Edits to an antibody Fv against Paraburkholderia ferritin

The target is ferritin from Paraburkholderia: MGTYASYKTDLLHIETIVTALERLTSKGDSMACTSLVNEPCYWRRRIETILSHRELSKGERDHADILLKRLSKLLKMP

The starting Fv, with heavy (HC) and light (LC) chains each numbered sequentially: VH: EVQLLESGGDLIQPGGSLRLSCAASGVTLSNYFMSWVRQAPGKGLEWVSIIDGKSYRAYADSVKGRFTISRDNSKNTLYLQMHSLRAEDTAVYYCARERPSPGMDVWGKGTTVTVSS VL: DIVMTQSPSFLSASVGDRVTITCRASQGISNLLAWYQQKPGKAPKLLIQAANRLQSGVPSRFSGSGSGTEFTLTISSLQPEDFATYYCQQGFSPPYTFGQGTKVEIK

Predicted structure:
């Protein structure tokens, strides 16, 4: 694994999870006691790992920033 | 070239303590999620613990309360502190680098822990 | 915990055979499924990420498919160097569990 790596597929995977978390929050119907704070925080940290790399393209950075904003809305839940 | 090298495995009695180290070269550990994975003799892989570049840590239920994952950024080294060791903790312990999306793309060669009376 | 069940646990095949290994998750994991190869005495090697993304340097005879709860790893034409144990692992929710493994031996 060299210094350059594609993050596009990693970001698409994380987006699938963010979408799933948003659906659970929107429905408010999950009685499973999954902590949304822990799950969004975990995926936020995964995105932050991507953002720490200097070889990130503008498209990849923009996609990561959008996902961070989406996750931030989930973390504000009372 | 990215390399991970584990050390600190030993023969130890039940109830003992041990600290494993994973020294990294060619990579800055604080930029990645890092995991410990173990494999008992003749058995499959078991995920043990994960740490990110900051304060996120998670553990397998079988080791919660007994094992602590940590990192020293100045030494570029990952640690697994193990307490209250049991016979079932006998395994080869690997450290591994995670990709940003789950998947461990770099592995060390492992260090052997044997817990026996 | 998400339980990952591989089948078969043991597989005997000849060089040139098409080999299929399945991995079933106890709940939906989207495509957050990785496949690893491990040879005796060696650390595991990542083959496939995200159910179907082949890692750099892995021969094209390896492929992965599936999403949700059912996943397959296929070796289109088994080679002598493919003797190994294969593991799936879910990356959806901690603990990040592995399947029990599938040992592939040459007949």
């Amino acid at each position: 694994m060299g210094t350059y790596a594609s993050y596009k597929t990693d970001l698409l995977h994380i987006e699938t999870i963010v979408t799933a978390l948003e659906r659970l929050t929107s429905k408010g119907d999950s009685m499973a006691c999954t902590s949304l704070v822990n799950e969004p925080c975990y995926w936020r940290r995964r995105i932050e790992t991507i953002l720490s790399h200097r070889e990130l393209s503008k498209g990849e950075r923009d996609h990561a920033d959008i996902l961070l904003k989406r996750l931030s809305k989930l973390l504000k839940m009372p | 070239e990215v390399q991970l090298l584990e050390s600190g495995g030993d023969l130890i009695q039940p109830g003992g303590s041990l600290r494993l180290s994973c020294a990294a070269s060619g990579v800055t550990l604080s930029n990645y999620f890092m995991s410990w994975v173990r494999q008992a003799p003749g058995k499959g892989l078991e995920w043990v613990s994960i740490i990110d570049g900051k304060s996120y840590r998670a553990y397998a239920d079988s080791v919660k309360g007994r094992f602590t994952i940590s990192r020293d950024n100045s030494k570029n080294t990952l640690y697994l502190q193990m307490h209250s060791l049991r016979a079932e903790d006998t395994a080869v312990y690997y450290c591994a680098r995670e990709r940003p999306s789950p998947g461990m793309d770099v592995w060390g060669k492992g260090t052997t822990v044997t817990v026996s009376s | 915990d998400i339980v990952m069940t591989q089948s078969p646990s043991f597989l005997s095949a000849s060089v040139g055979d098409r080999v299929t290994i399945t991995c079933r998750a106890s709940q939906g994991i989207s495509n957050l499924l990785a496949w690893y190869q491990q040879k005796p005495g060696k650390a595991p090697k990542l083959l496939i990420q995200a159910a179907n993304r082949l890692q750099s340097g892995v021969p094209s005879r390896f492929s992965g498919s599936g999403s949700g709860t059912e996943f397959t790893l296929t070796i289109s034409s088994l080679q002598p160097e493919d003797f190994a144990t294969y593991y799936c692992q879910q990356g959806f929710s901690p603990p990040y569990t592995f399947g029990q493994g599938t040992k592939v031996e040459i007949k």

All structures and binding outcomes here come from prediction rather than measurement.

Computationally, the variant carrying HC Y32F, HC P100A and LC N31R binds less favorably than the starting design, which remains the reference. In the reference, HC Tyr32 rests against target His53, LC Asn31 grazes target His13, and HC Pro100 sits among target Tyr7, Asp10 and Ile50. Alanine may fill that site less well and loosen CDR-H3, but the variant has no reliable pose in which to check this.

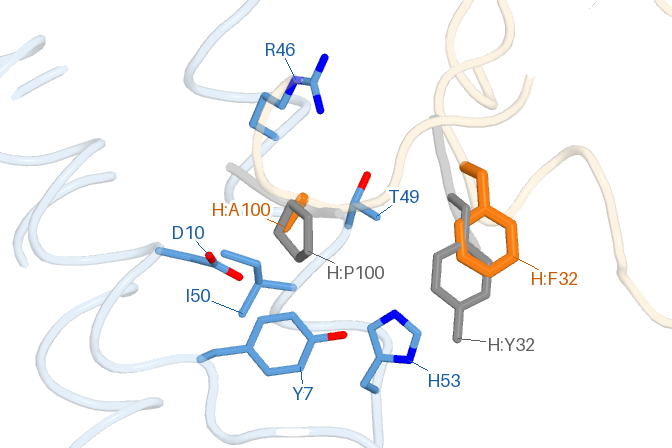
HC P100A and Y32F are shown with old side chains in gray, new ones in orange, and target residues including Tyr7, Ile50 and His53 in blue. Here and below, any dashes link polar atoms that lie close in one sampled model; the discussion ignores those that don't recur across predictions.

With HC N31L, Y32T, R99Y and S101K, the predicted interaction is undermined. HC Asn31 and Tyr32 originally contact target His53, while HC Arg99 forms a salt bridge with target Asp10 and HC Ser101 hydrogen-bonds to target His13. The new contacts are uncertain, although tyrosine and lysine could crowd a loop that lies close to the target helices.

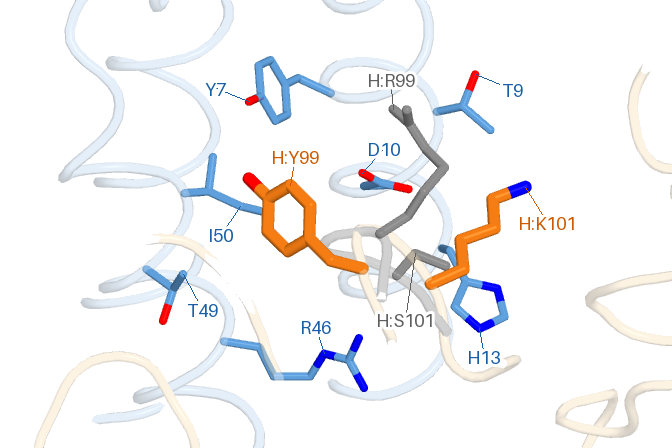
HC R99Y and S101K appear beside target Asp10, His13 and Arg46.

The loop edits HC R97P, HC S101G and LC L32Y weaken predicted binding. HC Arg97 has no stable target contact in the reference, but glycine removes the HC Ser101 hydroxyl, and tyrosine adds bulk where LC Leu32 meets target Ile17 and Trp43. The variant cannot be placed confidently; a distorted CDR-H3 and crowding are both plausible.

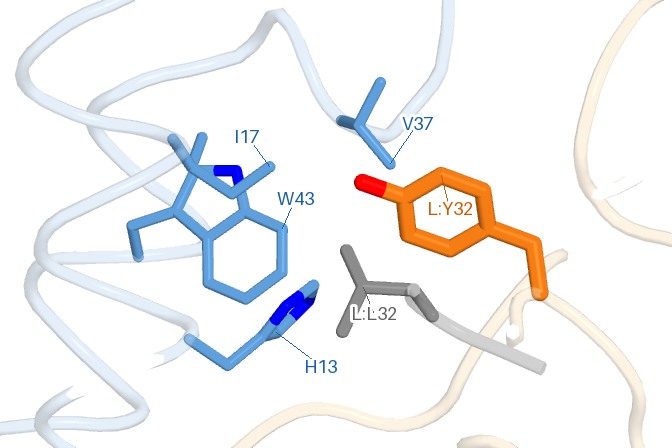
LC L32Y appears with target His13, Ile17 and Trp43.

The binder carrying HC F33Y, HC D52F and LC A50S is computed to bind less well than the reference. HC Phe33 originally lies across target Arg45, Arg46 and Thr49, and LC Ala50 touches target His13. No dependable pose emerges, but phenylalanine cannot keep the salt bridge from HC Asp52 to target Arg45, a likely cost.

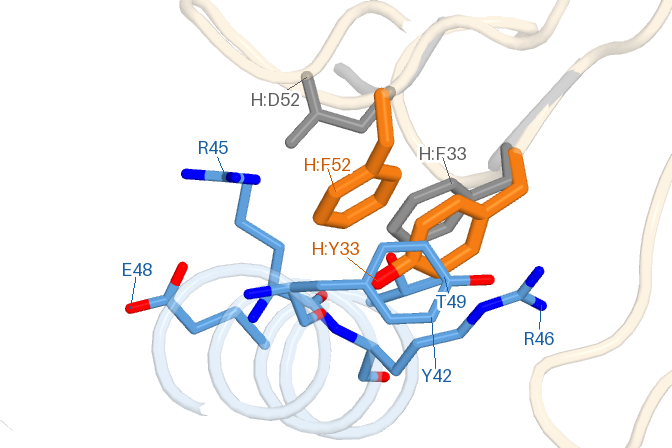
HC F33Y and D52F are overlaid on the reference pose near target Arg45, Arg46 and Thr49.

Owing to HC Y56F, LC S30V and LC L32S, the modelled interaction is greatly reinforced, and this variant becomes the reference. HC Phe56 keeps the contacts of tyrosine with target Tyr42 and Arg45. LC Val30 packs against target Thr16, Ile17 and Ala20, a patch that serine hardly reaches, whereas LC Ser32 draws back from target Ile17 and Trp43. Elsewhere, HC Ser101, LC Asn31 and LC Phe92 gain contact with target Ile14, Thr16 and Leu21, respectively. Valine plausibly suits this largely nonpolar helix face, and the smaller LC residue 32 may allow closer seating, though no edit is tested alone.

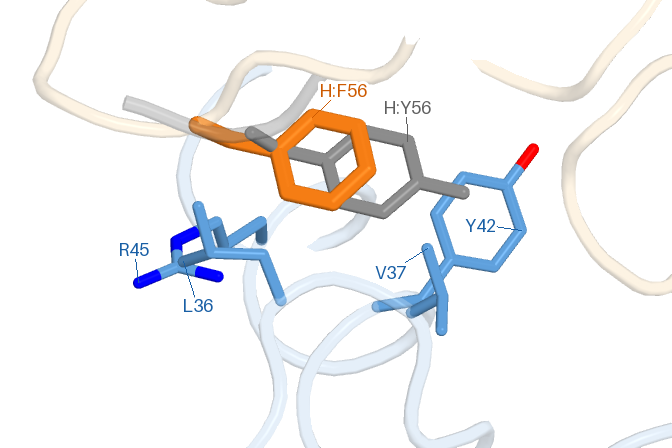
HC Y56F appears beside target Tyr42 and Arg45.

The CDR edits HC R99G, HC S101A, LC N31K and LC Y96L strengthen predicted binding and are carried forward into the new reference. HC Gly99 gives up the salt bridge to target Asp10 but keeps a backbone hydrogen bond to target Arg46. HC Ala101 trades hydrogen bonds with target Asp10 and His13 for its own backbone bond to that arginine. LC Lys31 and Leu96 also shed hydrogen bonds, only brushing target His13 and Tyr42, respectively, and LC Val30 leaves target Ala20. In exchange, HC Tyr32 and Arg97 bond to the backbone of target Gly2, and HC Lys54 meets target Arg45. A slimmer CDR-H3 may make room for the target's N-terminus.

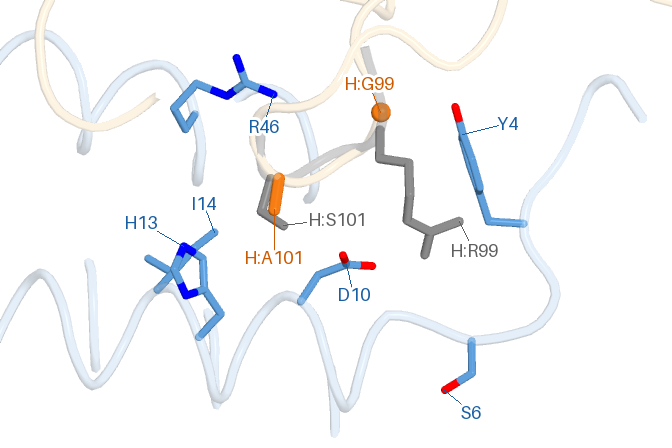
HC S101A and R99G appear with target Tyr4, Asp10, His13 and Arg46.

Computationally, the variant with HC F33I, K54R and P100I binds far less favorably than the reference. HC Ile33 loses the ring's contacts with target Tyr42 and Thr49. HC Arg54 gains a salt bridge to target Glu48 but lies near the like charge of target Arg45. HC Ile100 exchanges target Tyr4 for His53, and the bonds to target Gly2 disappear, suggesting a displaced N-terminus.

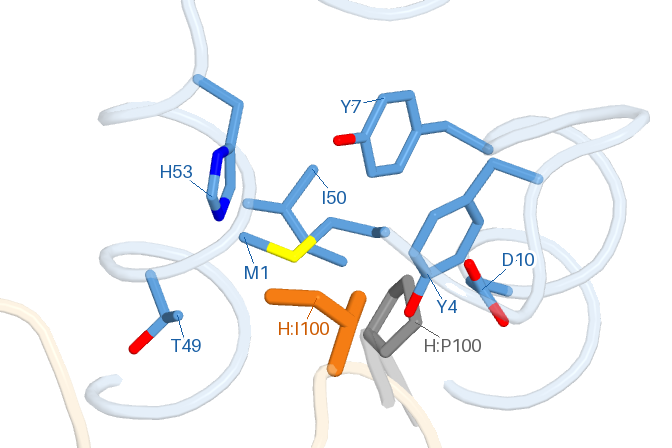
HC P100I appears among target Tyr4, Tyr7, Ile50 and His53.

With HC Y32V, HC F33L, HC P100V and LC F92I, the predicted interaction is severely undermined. HC Val32 loses target Gly2, Tyr4 and His53; HC Leu33 loses target Tyr42 and Arg45; and HC Val100 loses target Tyr4. LC Ile92 no longer reaches target Leu21 or Glu39. Branched aliphatic side chains apparently cannot cover the surfaces that the aromatic rings span.

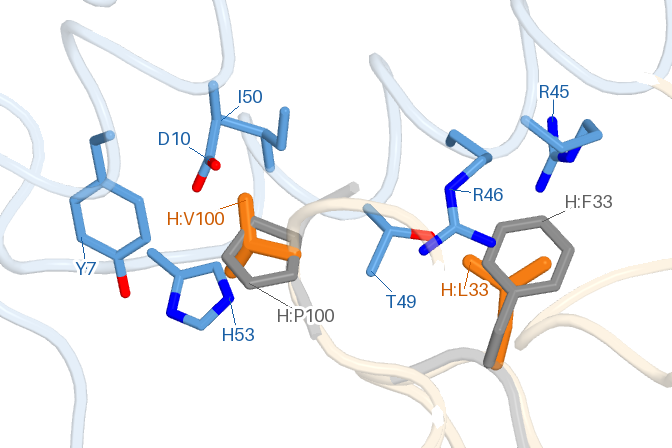
HC P100V and F33L appear with target Tyr7, Arg46 and Thr49.

The heavy-chain edits HC N31S, E98M and D105N weaken computed binding. HC Ser31 preserves the backbone hydrogen bond to target His53. However, HC Met98 replaces a salt bridge to target Arg46 with a glancing contact, and HC Asn105 loses the hydrogen bond and packing with target Tyr4. Removal of the carboxylates is therefore the likelier cause.

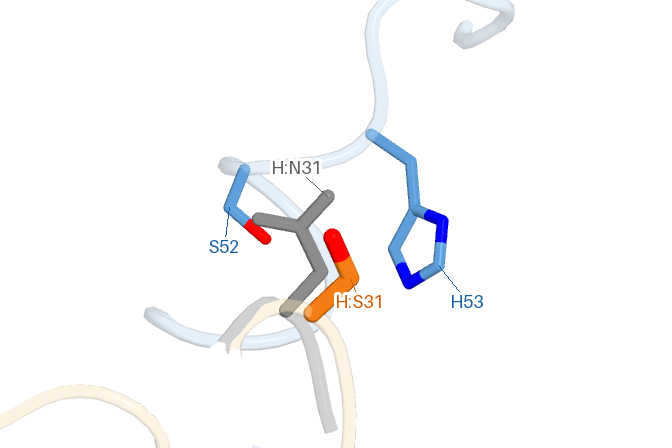
HC N31S appears beside target Ser52 and His53.

The binder carrying HC G26H, HC F33N, HC R97F and LC G91S is predicted to bind much less well than the reference. Asparagine lacks the broad face of HC Phe33, and phenylalanine cannot reproduce the hydrogen bonds from HC Arg97 to target Gly2 and Tyr4. Both glycines originally just skim the target. Without a trustworthy pose, the effect of each edit is unresolved.

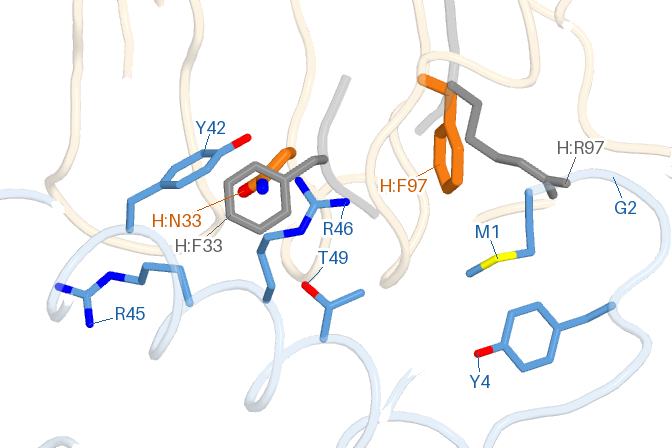
HC F33N and R97F appear with target Gly2, Tyr4, Tyr42 and Arg46.

Owing to HC Y32R, HC P100Y and LC F92Y, the modelled interaction is undermined. LC Tyr92 retains the contacts of phenylalanine. HC Tyr100 adds target Thr49 and His53 but loses target Tyr4 and the backbone bond to target Arg46, while HC Arg32 merely grazes target Thr49. The new contacts seem not to offset the release of target Gly2 and Tyr4.

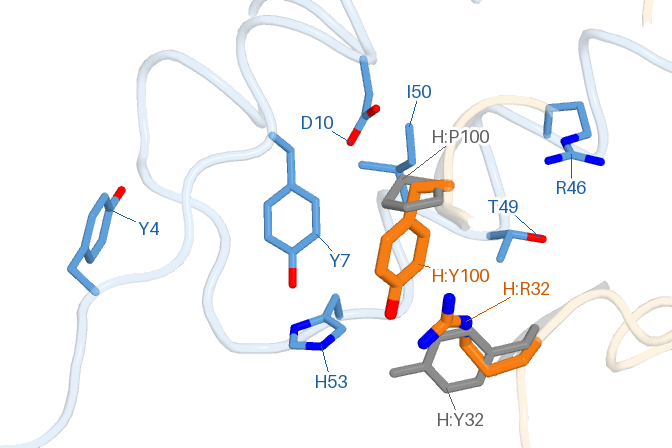
HC P100Y and Y32R appear with target Tyr4, Thr49 and His53.

The loop edits HC F33I, LC S32K and LC L96Y sharply weaken predicted binding and leave the pose uncertain. Isoleucine again removes the ring that covers target Tyr42 and Thr49, and lysine puts a long, charged side chain where LC Ser32 lies near target Ile17 and Trp43. LC Tyr96 is accommodated in earlier references, making it a less obvious culprit.

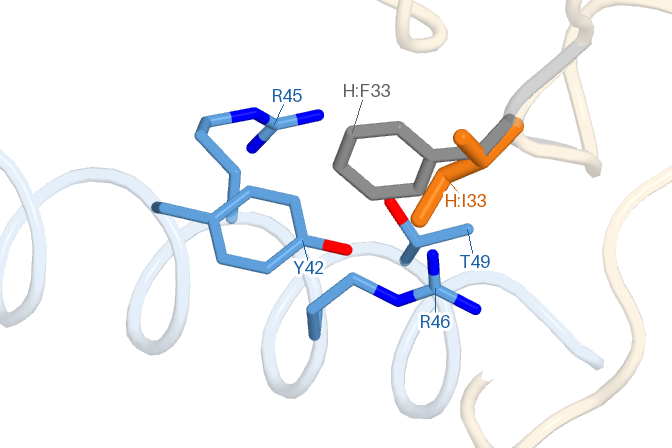
HC F33I is overlaid on the reference pose near target Tyr42, Arg45, Arg46 and Thr49.

Computationally, the variant with HC F33L, HC G99N, LC G91L and LC L96D binds less favorably than the reference. HC Leu33 retains only target Arg46, and HC Asn99 loses glycine's backbone bond to that residue. LC Leu91 and Asp96 gain hydrogen bonds to target Arg46 and Tyr42, respectively, but these appear insufficient, as HC Tyr32 also parts from target Gly2 and Tyr4.

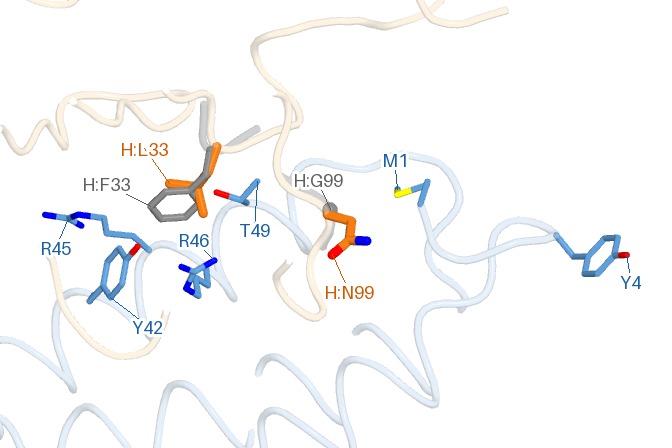
HC F33L and G99N appear with target Tyr4, Tyr42 and Arg46.

With HC G26A, HC P100T, LC F92R and LC L96F, the predicted interaction is strongly undermined. HC Gly26 and LC Leu96 make only marginal contact in the reference. Threonine may loosen the loop at HC Pro100, and arginine seems ill suited to target Ile17 and Leu21, which LC Phe92 covers. No reliable pose confirms either explanation.

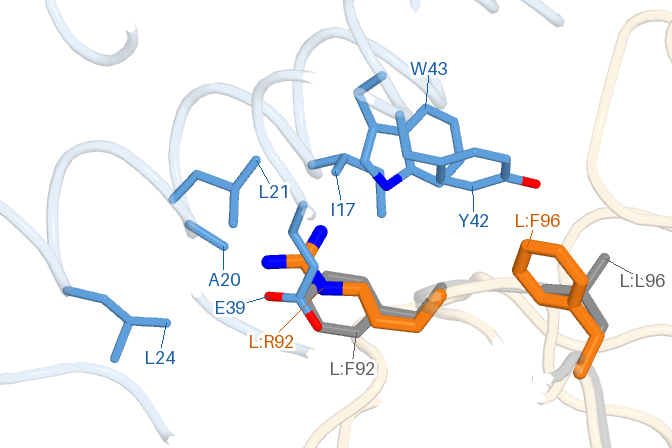
LC F92R and L96F are overlaid on the reference pose near target Ile17, Leu21 and Tyr42.

The CDR edits HC K54M, HC R97L, LC P94S and LC L96A greatly weaken computed binding. HC Met54 still touches target Arg45, but HC Leu97 trades hydrogen bonds with target Gly2 and Tyr4 for contact with target Met1. LC Ser94, LC Ala96 and the unchanged HC Phe33 all lose target Tyr42. Both polar anchoring and packing thus appear to suffer.

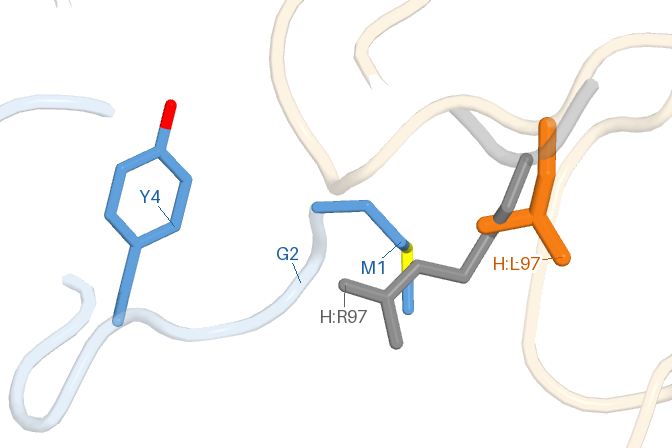
HC R97L appears beside target Met1, Gly2 and Tyr4.

The binder carrying HC F56Y, HC A101S and LC S32I is expected to bind less well than the reference. HC Tyr56 keeps the same partners, HC Ser101 regains a hydrogen bond to target Asp10, and LC Ile32 packs more fully against target Ile17 and Trp43. These local contacts do not explain the decline, which may reflect the loss of bonds to target Gly2 and Tyr4 elsewhere.

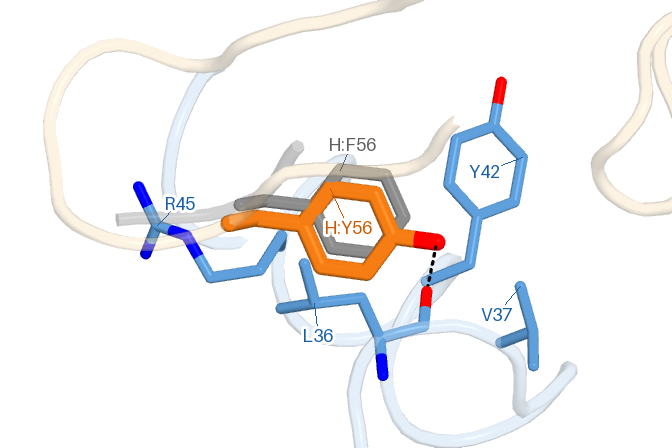
HC F56Y appears beside target Tyr42 and Arg45.

Owing to HC K54G, F56Y and G99L, the modelled interaction is heavily undermined, and the new contacts cannot be assigned. Glycine removes the HC Lys54 side chain that rests on target Arg45, while leucine may crowd the spot where HC Gly99 bonds to target Arg46. Tyrosine and phenylalanine at HC position 56 make the same contacts in other variants.

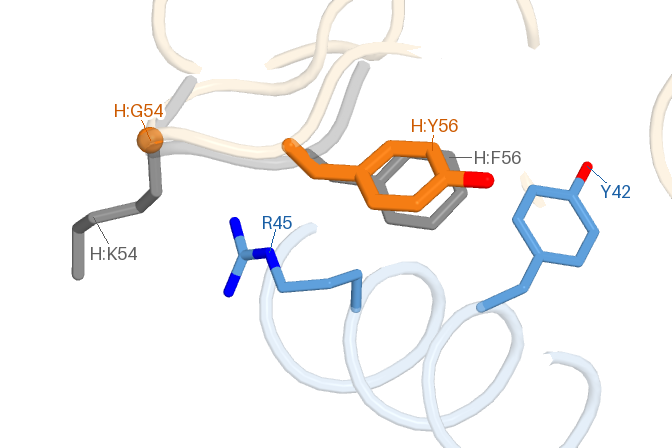
HC F56Y and K54G are overlaid on the reference pose near target Tyr42 and Arg45.

The best design carries HC Y56F, R99G and S101A with LC S30V, N31K, L32S and Y96L. It has a confidently modelled interface and is predicted to bind far better than the starting Fv.

Its sequence is: VH: EVQLLESGGDLIQPGGSLRLSCAASGVTLSNYFMSWVRQAPGKGLEWVSIIDGKSFRAYADSVKGRFTISRDNSKNTLYLQMHSLRAEDTAVYYCAREGPAPGMDVWGKGTTVTVSS VL: DIVMTQSPSFLSASVGDRVTITCRASQGIVKSLAWYQQKPGKAPKLLIQAANRLQSGVPSRFSGSGSGTEFTLTISSLQPEDFATYYCQQGFSPPLTFGQGTKVEIK

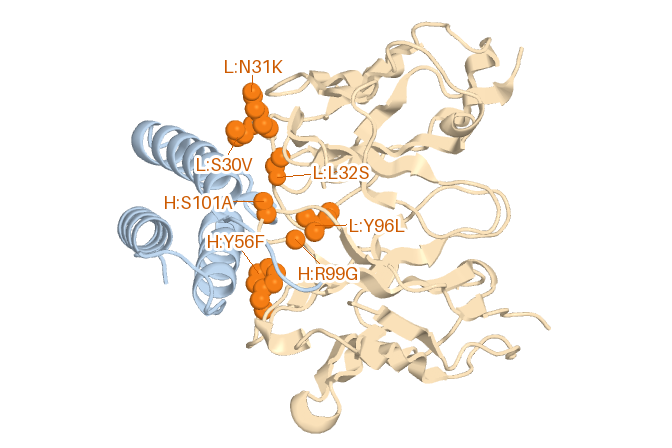
The final complex shows the target in pale blue, the binder in pale orange, and side chains that differ from the start as orange spheres.

Overall, the predictions favor a binder built around target Arg45 and Arg46, with acidic HC Asp52 and Glu98 pairing with their charges and aromatic HC Phe33 and Phe56 covering the same helix. In CDR-H3 they favor small residues at HC positions 99 and 101, flanking HC Pro100, so that the backbone bonds to target Arg46 while the proline meets target Tyr7 and Ile50. HC Tyr32, Arg97 and Asp105 supply packing and hydrogen bonds to the target's N-terminal Gly2 and Tyr4. On the light chain, nonpolar LC Val30 and aromatic LC Phe92 cover the patch around target Ile17, beside a small LC Ser32.

The predictions disfavor variants that replace HC Tyr32, Phe33, Arg97 or Pro100, remove the interface carboxylates, or enlarge HC Gly99 or LC Ser32. New local contacts repeatedly fail to compensate when the hold on the target's N-terminus loosens. Because every variant combines several edits, these preferences for individual positions remain inferences.